Biochemist: The target is a DUF4468 domain-containing protein from Myroides: MKKLLLLFAVLLTNVTFAQHFEVTPEGLKSKANQEPYLVLDFEGKTASELYDAAVLFVNETFKNPNHVIKSDIKDKKLRFSQRHSMRVKNGGVKIPVDITFDNELSFKDGKVKYEIVALDMGGMEFTGNVWKCYAIWNEKNGKLRLEEEKNELEAYFNAVAQQFVDAVNTNDDEW

The starting binder is this nanobody: DVQLVESGGGLVQPGGSLRLSCAASESFIRRNTMAWYRQGPGEQRELVAVITLSGVTYYADSVKGRFTISRDNAKNMVYLLMSNLRPEDTAVYYCNRLDGDPWGQGTQVTVSS

Predicted complex (target, then binder):
Amino acid sequence: MKKLLLLFAVLLTNVTFAQHFEVTPEGLKSKANQEPYLVLDFEGKTASELYDAAVLFVNETFKNPNHVIKSDIKDKKLRFSQRHSMRVKNGGVKIPVDITFDNELSFKDGKVKYEIVALDMGGMEFTGNVWKCYAIWNEKNGKLRLEEEKNELEAYFNAVAQQFVDAVNTNDDEW
Amino acid sequence: DVQLVESGGGLVQPGGSLRLSCAASESFIRRNTMAWYRQGPGEQRELVAVITLSGVTYYADSVKGRFTISRDNAKNMVYLLMSNLRPEDTAVYYCNRLDGDPWGQGTQVTVSS
């Protein structure tokens, strides 16, 4: 009983030992090593199994999967678009802002590289860091100005990553 | 296709409470990170709360401290307990996996001022 519970806990910990994103003035970065991507661990799964799970996830999540898929290289890479809306403080009030981005997944045996790319907020694409268009940091002194929005973006993108991890792992008991 | 059914909405006075429920077919809820969204008149649907399979939660700042998301995986259900309701919480409320399809009909919450 205790040995079985310990083994089960270790397996869950290994799956959830994935990196976390942080929002920085330079974009989304892994908190652990400042790379622009996370490495998600899935011990015992092949690249092909992880790719198939990602394709299934997209097909089950989006009404028109072919519309959101931007790149699909069997067993190697999947890139798909996603949309989110949040409110951002502007002039003492919160306004709605549309966020669009691509999820870029690269597959190897036992792991998935996950990067958020093509990030656009409010239809304002900038070379470099899109956070500047909403002044999340003060441009003159570099101090954080919109802490609530930074925290909300961090929580959101980490929930998106966890949703994929959960989708891959929920298939284990069905067949 | 998955069917999502939201319930528990209604008319309530400011400061009141409501508990929304979400049921789904096909074990959908017990397998996914789940979220509540809301859409006010003439507005886009906005994320309100998220709960992962492991029970980690996220709340939009407008509802933090007033709303509580929870799940019952054995019953394939997710809930939103709404307290200290305000007129700006008036909306149709929907449940779904985070940023996914399909969508249910939603449940109307109206907070009269």

How does it sit?

Structural biologist: Every structure and binding effect here is computed rather than measured. Numbering runs sequentially along each chain, with no antibody scheme.

The nanobody lies mostly against helices. In its CDR3, Leu98 rests on target Tyr156, Ala159 and Val160, Asp99 hydrogen-bonds to that tyrosine, and Arg97 and Asp101 meet the target stretch from Glu60 to Lys63. CDR1 and CDR2 cover target Gln162, Gln163 and Asp166, while framework Glu43 forms a salt bridge with target Arg87.

Biochemist: Does serine in place of Asp99 make this binder stickier to the target?

Structural biologist: No, it is predicted to be far less sticky. Aspartate both packs against and hydrogen-bonds to target Tyr156, whereas the serine variant has no reliable placement. Serine may be too short to fill the site.

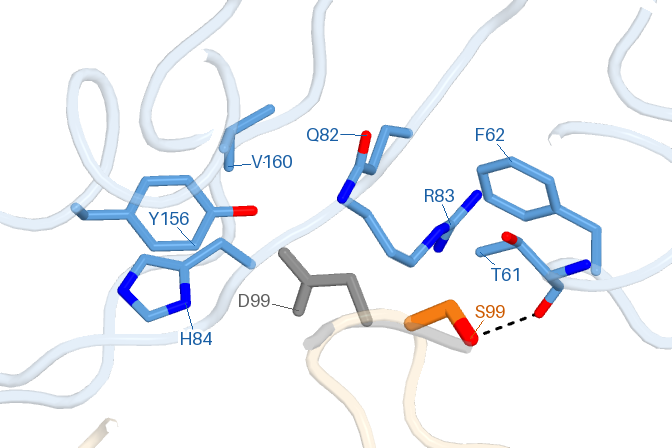
Serine (orange) in place of binder Asp99 (gray), with target residues in blue, including Gln82, His84 and Tyr156. Here and below, any dashes link polar atoms that lie close in one sampled model; the text follows the consensus of the predictions, so the two can differ.

Biochemist: Does threonine in place of Asp101 improve recognition of the target?

Structural biologist: Yes, predicted recognition improves greatly, and this becomes the incumbent. Aspartate touches target Thr61, Phe62 and Lys63, while threonine holds no lasting contact. But the binder shifts: its Thr52 and Ser54 take over from Thr33 in hydrogen-bonding to target Asp166, and its Asp61 escapes the like charge of target Glu148. The benefit probably comes from this reseating.

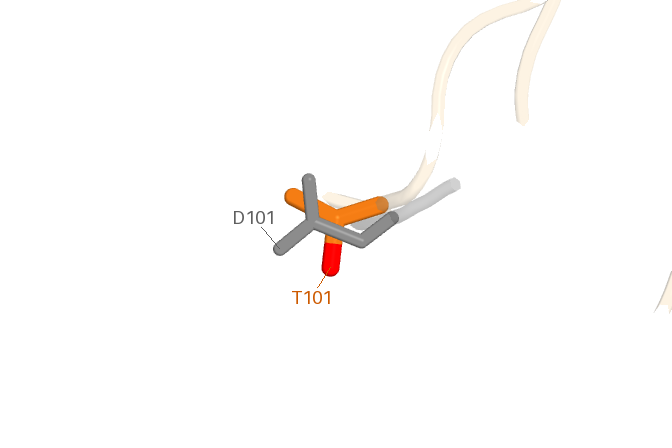
Threonine in place of binder Asp101, with the old binder laid onto the new pose.

Biochemist: Would phenylalanine in place of Leu98 leave it binding any differently from the incumbent?

Structural biologist: Yes, far more weakly, by prediction. Leucine lies against target Tyr156 and Ala159, and with phenylalanine no convincing complex emerges. The rigid ring may be hard to accommodate in this design.

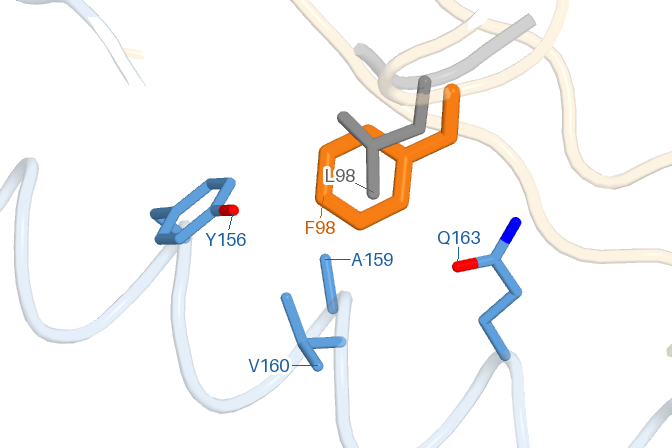
Phenylalanine in place of binder Leu98, with target Tyr156, Ala159, Val160 and Gln163.

Biochemist: Is alanine in place of Val56 a swap I'd regret ordering?

Structural biologist: Probably; predicted binding gets worse. Valine leans on target Gln162, which alanine only grazes. Losing two methyl groups seems to remove useful packing.

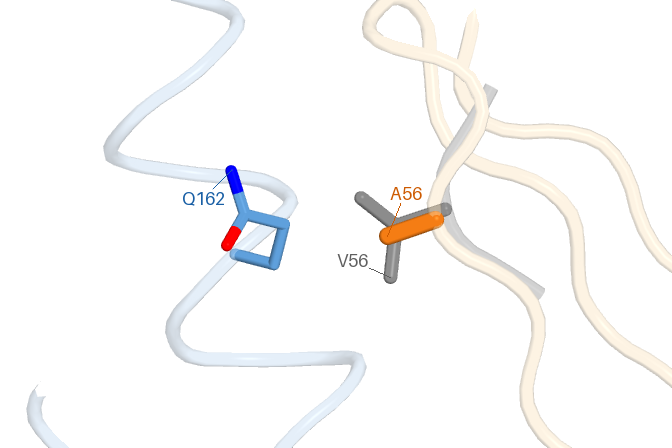
Alanine in place of binder Val56, with target Gln162.

Biochemist: Does threonine in place of Leu98 make the binder stickier?

Structural biologist: No, much less sticky in the model. Leucine's contact with target Tyr156 and Ala159 gives way to an uncertain pose. A short, polar side chain probably covers this hydrophobic patch poorly.

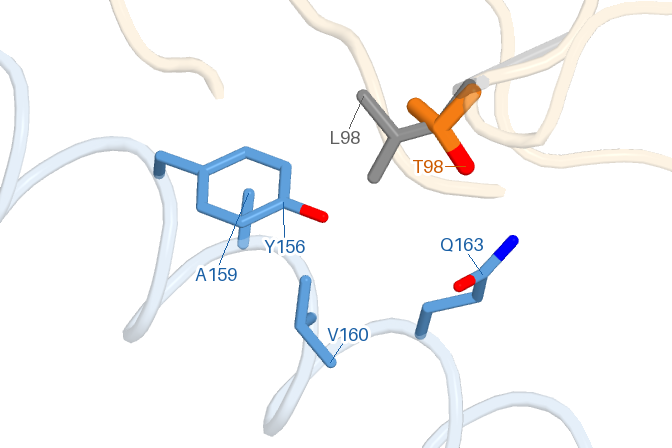
Threonine in place of binder Leu98, laid onto the earlier pose, with target Tyr156, Ala159, Val160 and Gln163.

Biochemist: Does methionine in place of Leu98 confer better recognition?

Structural biologist: No, computed recognition worsens. Methionine keeps target Ala159 and reaches Val160 and Gln163, but gives up Tyr156. That loss, or the cost of ordering a flexible chain, may outweigh the additions.

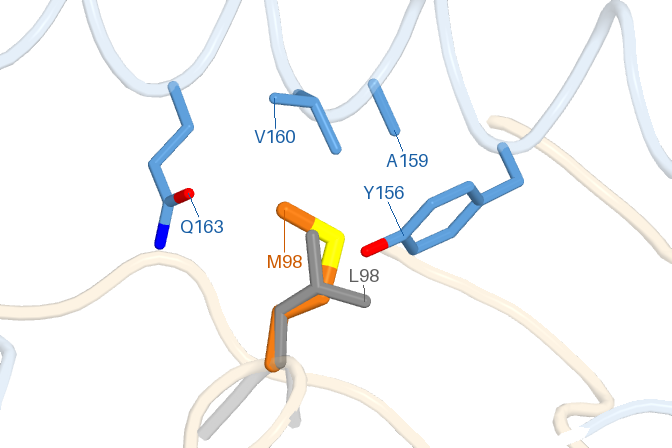
Methionine in place of binder Leu98, with target Tyr156, Ala159, Val160 and Gln163.

Biochemist: Would the nanobody bind any differently with leucine in place of Arg31?

Structural biologist: Yes, it is expected to bind more weakly. Arginine in CDR1 just brushes target Glu174, and leucine finds no stable partner, although binder Glu46 picks up contact with target Arg87. A positive charge near that glutamate may help even without close packing.

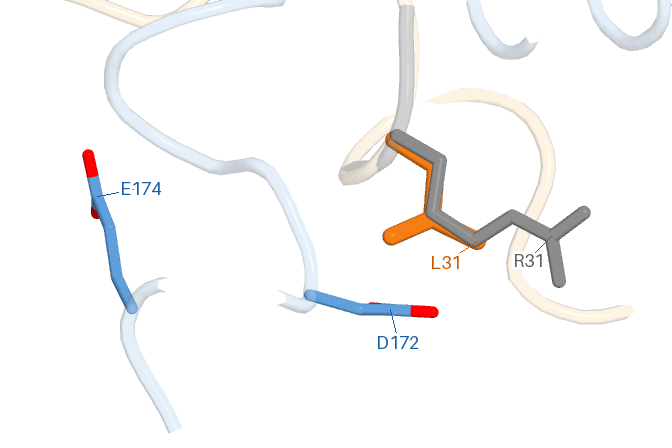
Leucine in place of binder Arg31, with target Asp172 and Glu174.

Biochemist: Would I regret ordering asparagine in place of Asp99?

Structural biologist: No, it improves predicted binding and joins Thr101 in the incumbent. Going into this round, aspartate hydrogen-bonds to target Gln82, His84 and Tyr156; asparagine simply rests against Gln82. The pose moves, however. Binder Leu47 meets target Tyr156, and binder Ser54 and Tyr58 gain hydrogen bonds to target Gln162 and Glu152, respectively. Some contacts go, including binder Thr52's bond to target Asp166. Dropping the charge while keeping the size, which serine does not keep, may allow a better overall fit.

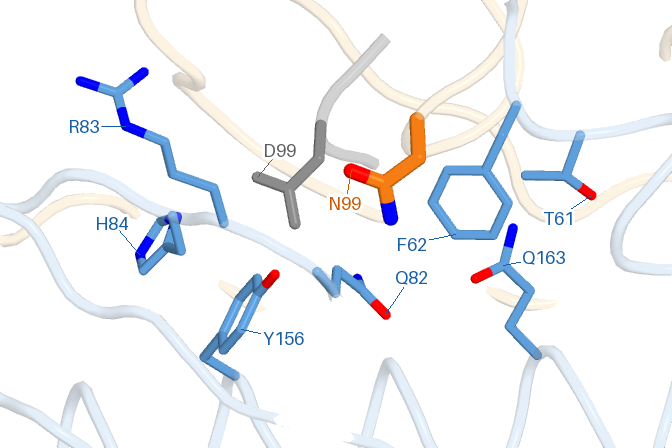
Asparagine in place of binder Asp99, with target residues including Gln82, His84, Tyr156 and Gln163.

Biochemist: On this incumbent, does phenylalanine in place of Leu98 make the binder stickier?

Structural biologist: Yes, it is predicted to be stickier, and the swap is kept. In the shifted pose, leucine touches only target Gln163. Phenylalanine retains that packing and backbone hydrogen bond while also covering target Tyr156, Ala159 and Val160, and binder Asn99 gains hydrogen bonds to target Gln82 and Gln163. Only Asn99 separates this from the earlier phenylalanine variant, so the ring's value depends on its neighbour, perhaps because the shift makes room.

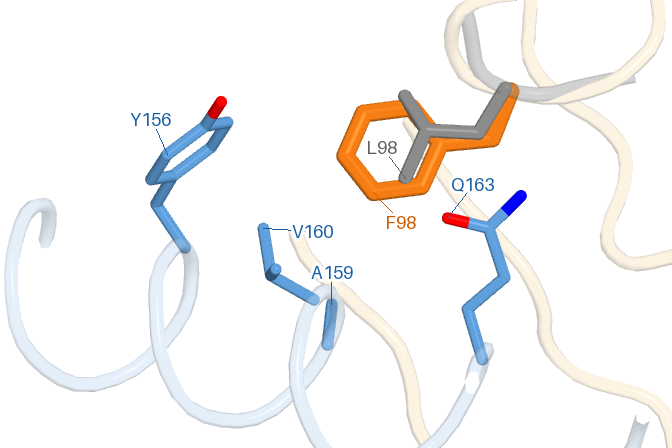
Phenylalanine in place of binder Leu98, with target Tyr156, Ala159, Val160 and Gln163.

Biochemist: Does asparagine in place of Arg97 improve recognition?

Structural biologist: No, modelled recognition worsens sharply. Arginine hydrogen-bonds to the backbone of target Glu60, and the variant cannot be placed with confidence. Asparagine can donate such a bond but probably lacks the reach.

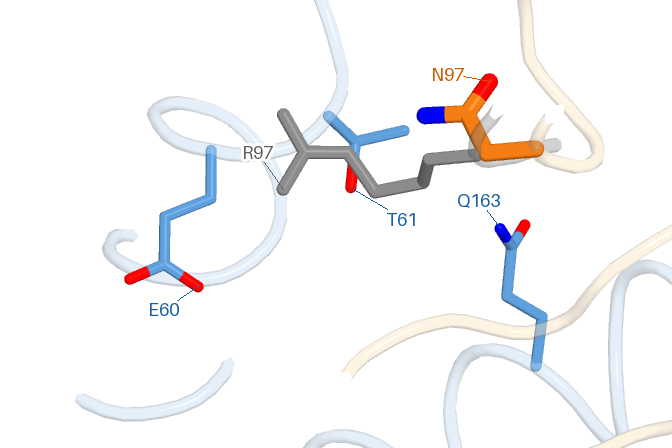
Asparagine in place of binder Arg97, with target Glu60, Thr61 and Gln163.

Biochemist: Would asparagine in place of Thr33 change how well it binds?

Structural biologist: Yes, predicted binding is far weaker. Threonine sits against target Gln163, while asparagine leaves the pose unresolved. Its longer, more polar side chain may fit badly there.

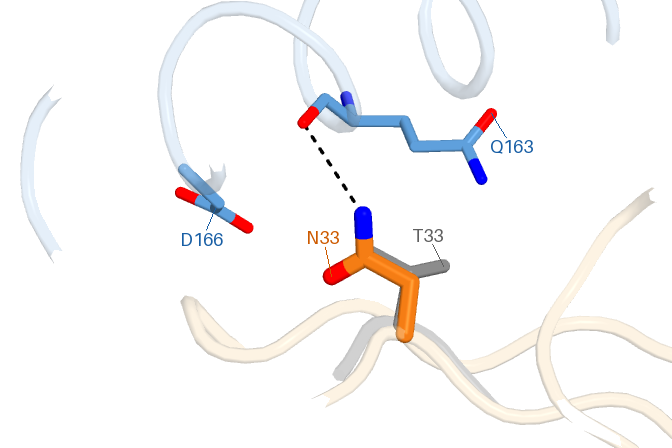
Asparagine in place of binder Thr33, with target Gln163 and Asp166.

Biochemist: Is aspartate in place of Tyr58 something I'd regret?

Structural biologist: Probably; computed binding gets much worse. Tyrosine spreads over target Glu152, Ala155 and Tyr156 and hydrogen-bonds to the glutamate. Aspartate yields no dependable pose, plausibly because it removes the ring and brings a negative charge toward another.

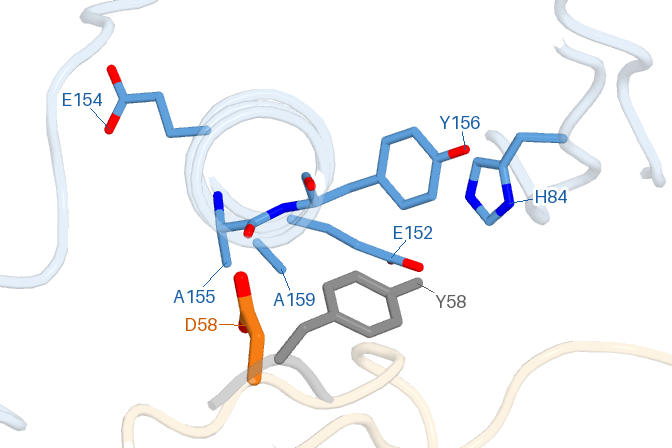
Aspartate in place of binder Tyr58, laid onto the earlier pose, with target residues including Glu152, Ala155 and Tyr156.

Biochemist: Does serine in place of Thr57 make it stickier?

Structural biologist: No, far less sticky, the prediction says. Neither residue keeps in touch with the target, so the contacts do not explain this result.

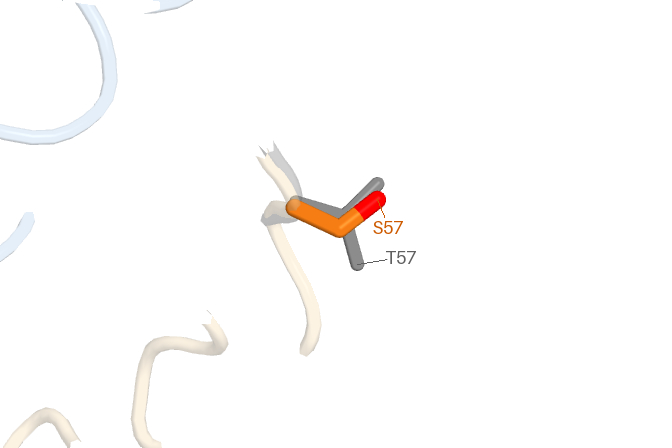
Serine in place of binder Thr57.

Biochemist: Does valine in place of Thr33 give better recognition?

Structural biologist: No, predicted recognition falls steeply. Threonine's contact with target Gln163 gives way to a doubtful pose. Valine keeps the shape without the hydroxyl, and asparagine offers polarity without the shape, so this position may need both.

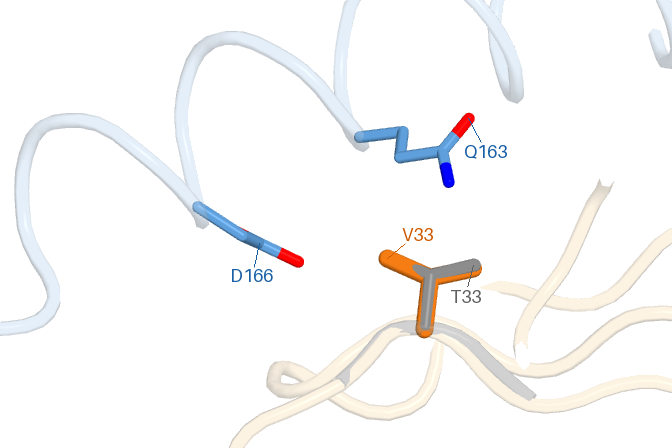
Valine in place of binder Thr33, with target Gln163 and Asp166.

Biochemist: Would lysine in place of Val56 leave it binding differently from the incumbent?

Structural biologist: Yes, far more weakly in the model. Lysine still lies against target Gln162, but binder Ser54 loses its hydrogen bond to that residue, and binder Tyr58 lets go of target Glu152. New contacts, such as binder Val50 on target Ala159, apparently fail to compensate. The long, charged chain may disturb its CDR2 neighbours.

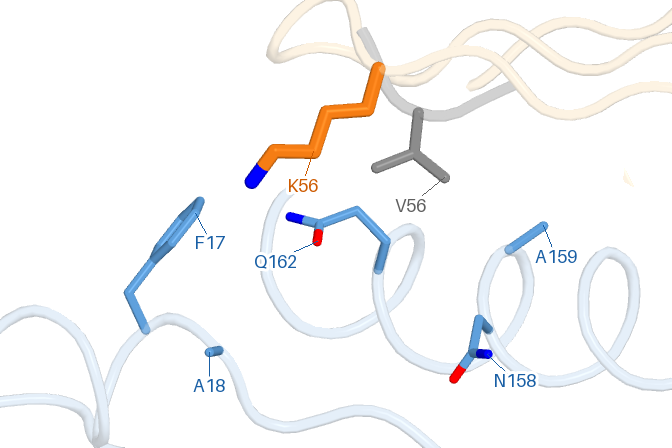
Lysine in place of binder Val56, with target residues including Asn158, Ala159 and Gln162.

Biochemist: Would I regret ordering lysine in place of Ser54?

Structural biologist: Probably; binding is expected to get far worse. Serine hydrogen-bonds to target Gln162 and Asp166, and with lysine no trustworthy arrangement appears. Although lysine could pair with an aspartate, it is likely too long to reproduce these close bonds.

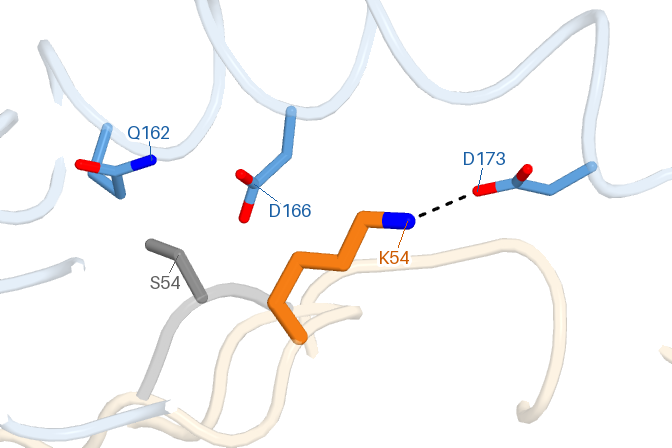
Lysine in place of binder Ser54, with target Gln162, Asp166 and Asp173.

Biochemist: Which design comes out best overall?

Structural biologist: The one carrying phenylalanine in place of Leu98, asparagine in place of Asp99 and threonine in place of Asp101: DVQLVESGGGLVQPGGSLRLSCAASESFIRRNTMAWYRQGPGEQRELVAVITLSGVTYYADSVKGRFTISRDNAKNMVYLLMSNLRPEDTAVYYCNRFNGTPWGQGTQVTVSS

It is predicted to bind far better than the start, with a confidently modelled interface.

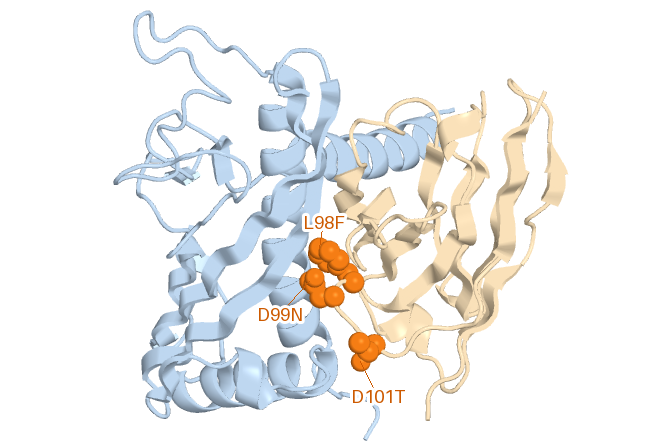
The whole final complex, with the target pale blue, the binder pale orange and side chains that differ from the start as orange spheres.

Biochemist: What does this target want from a binder?

Structural biologist: The predictions favor hydrophobic cover over target Tyr156, Ala159 and Val160, surrounded by hydrogen bonds. In CDR3, that means aromatic Phe98, provided neutral Asn99 accompanies it, bonding to target Gln82 and Gln163. They also favor long Arg97 reaching the backbone of target Glu60, and threonine over aspartate at binder position 101, which ends up against target Lys63.

In CDR2, they favor small, polar Ser54 at target Gln162 and Asp166, compact Val56 against that glutamine, and Tyr58 across target Glu152, Ala155 and Tyr156. In CDR1, Thr33 suits target Gln163, and positive Arg31 ends up paired with target Glu174. Framework Glu43 and Glu46 form salt bridges with target Arg87, though no swap tests them.

On the binder, the predictions argue against lysine at 54 or 56, an acid at 58, threonine or methionine at 98, and shortening 31, 56, 97 or 99. Even conservative swaps at Thr33 and Thr57 look costly, although Thr57 has no steady hold on the target.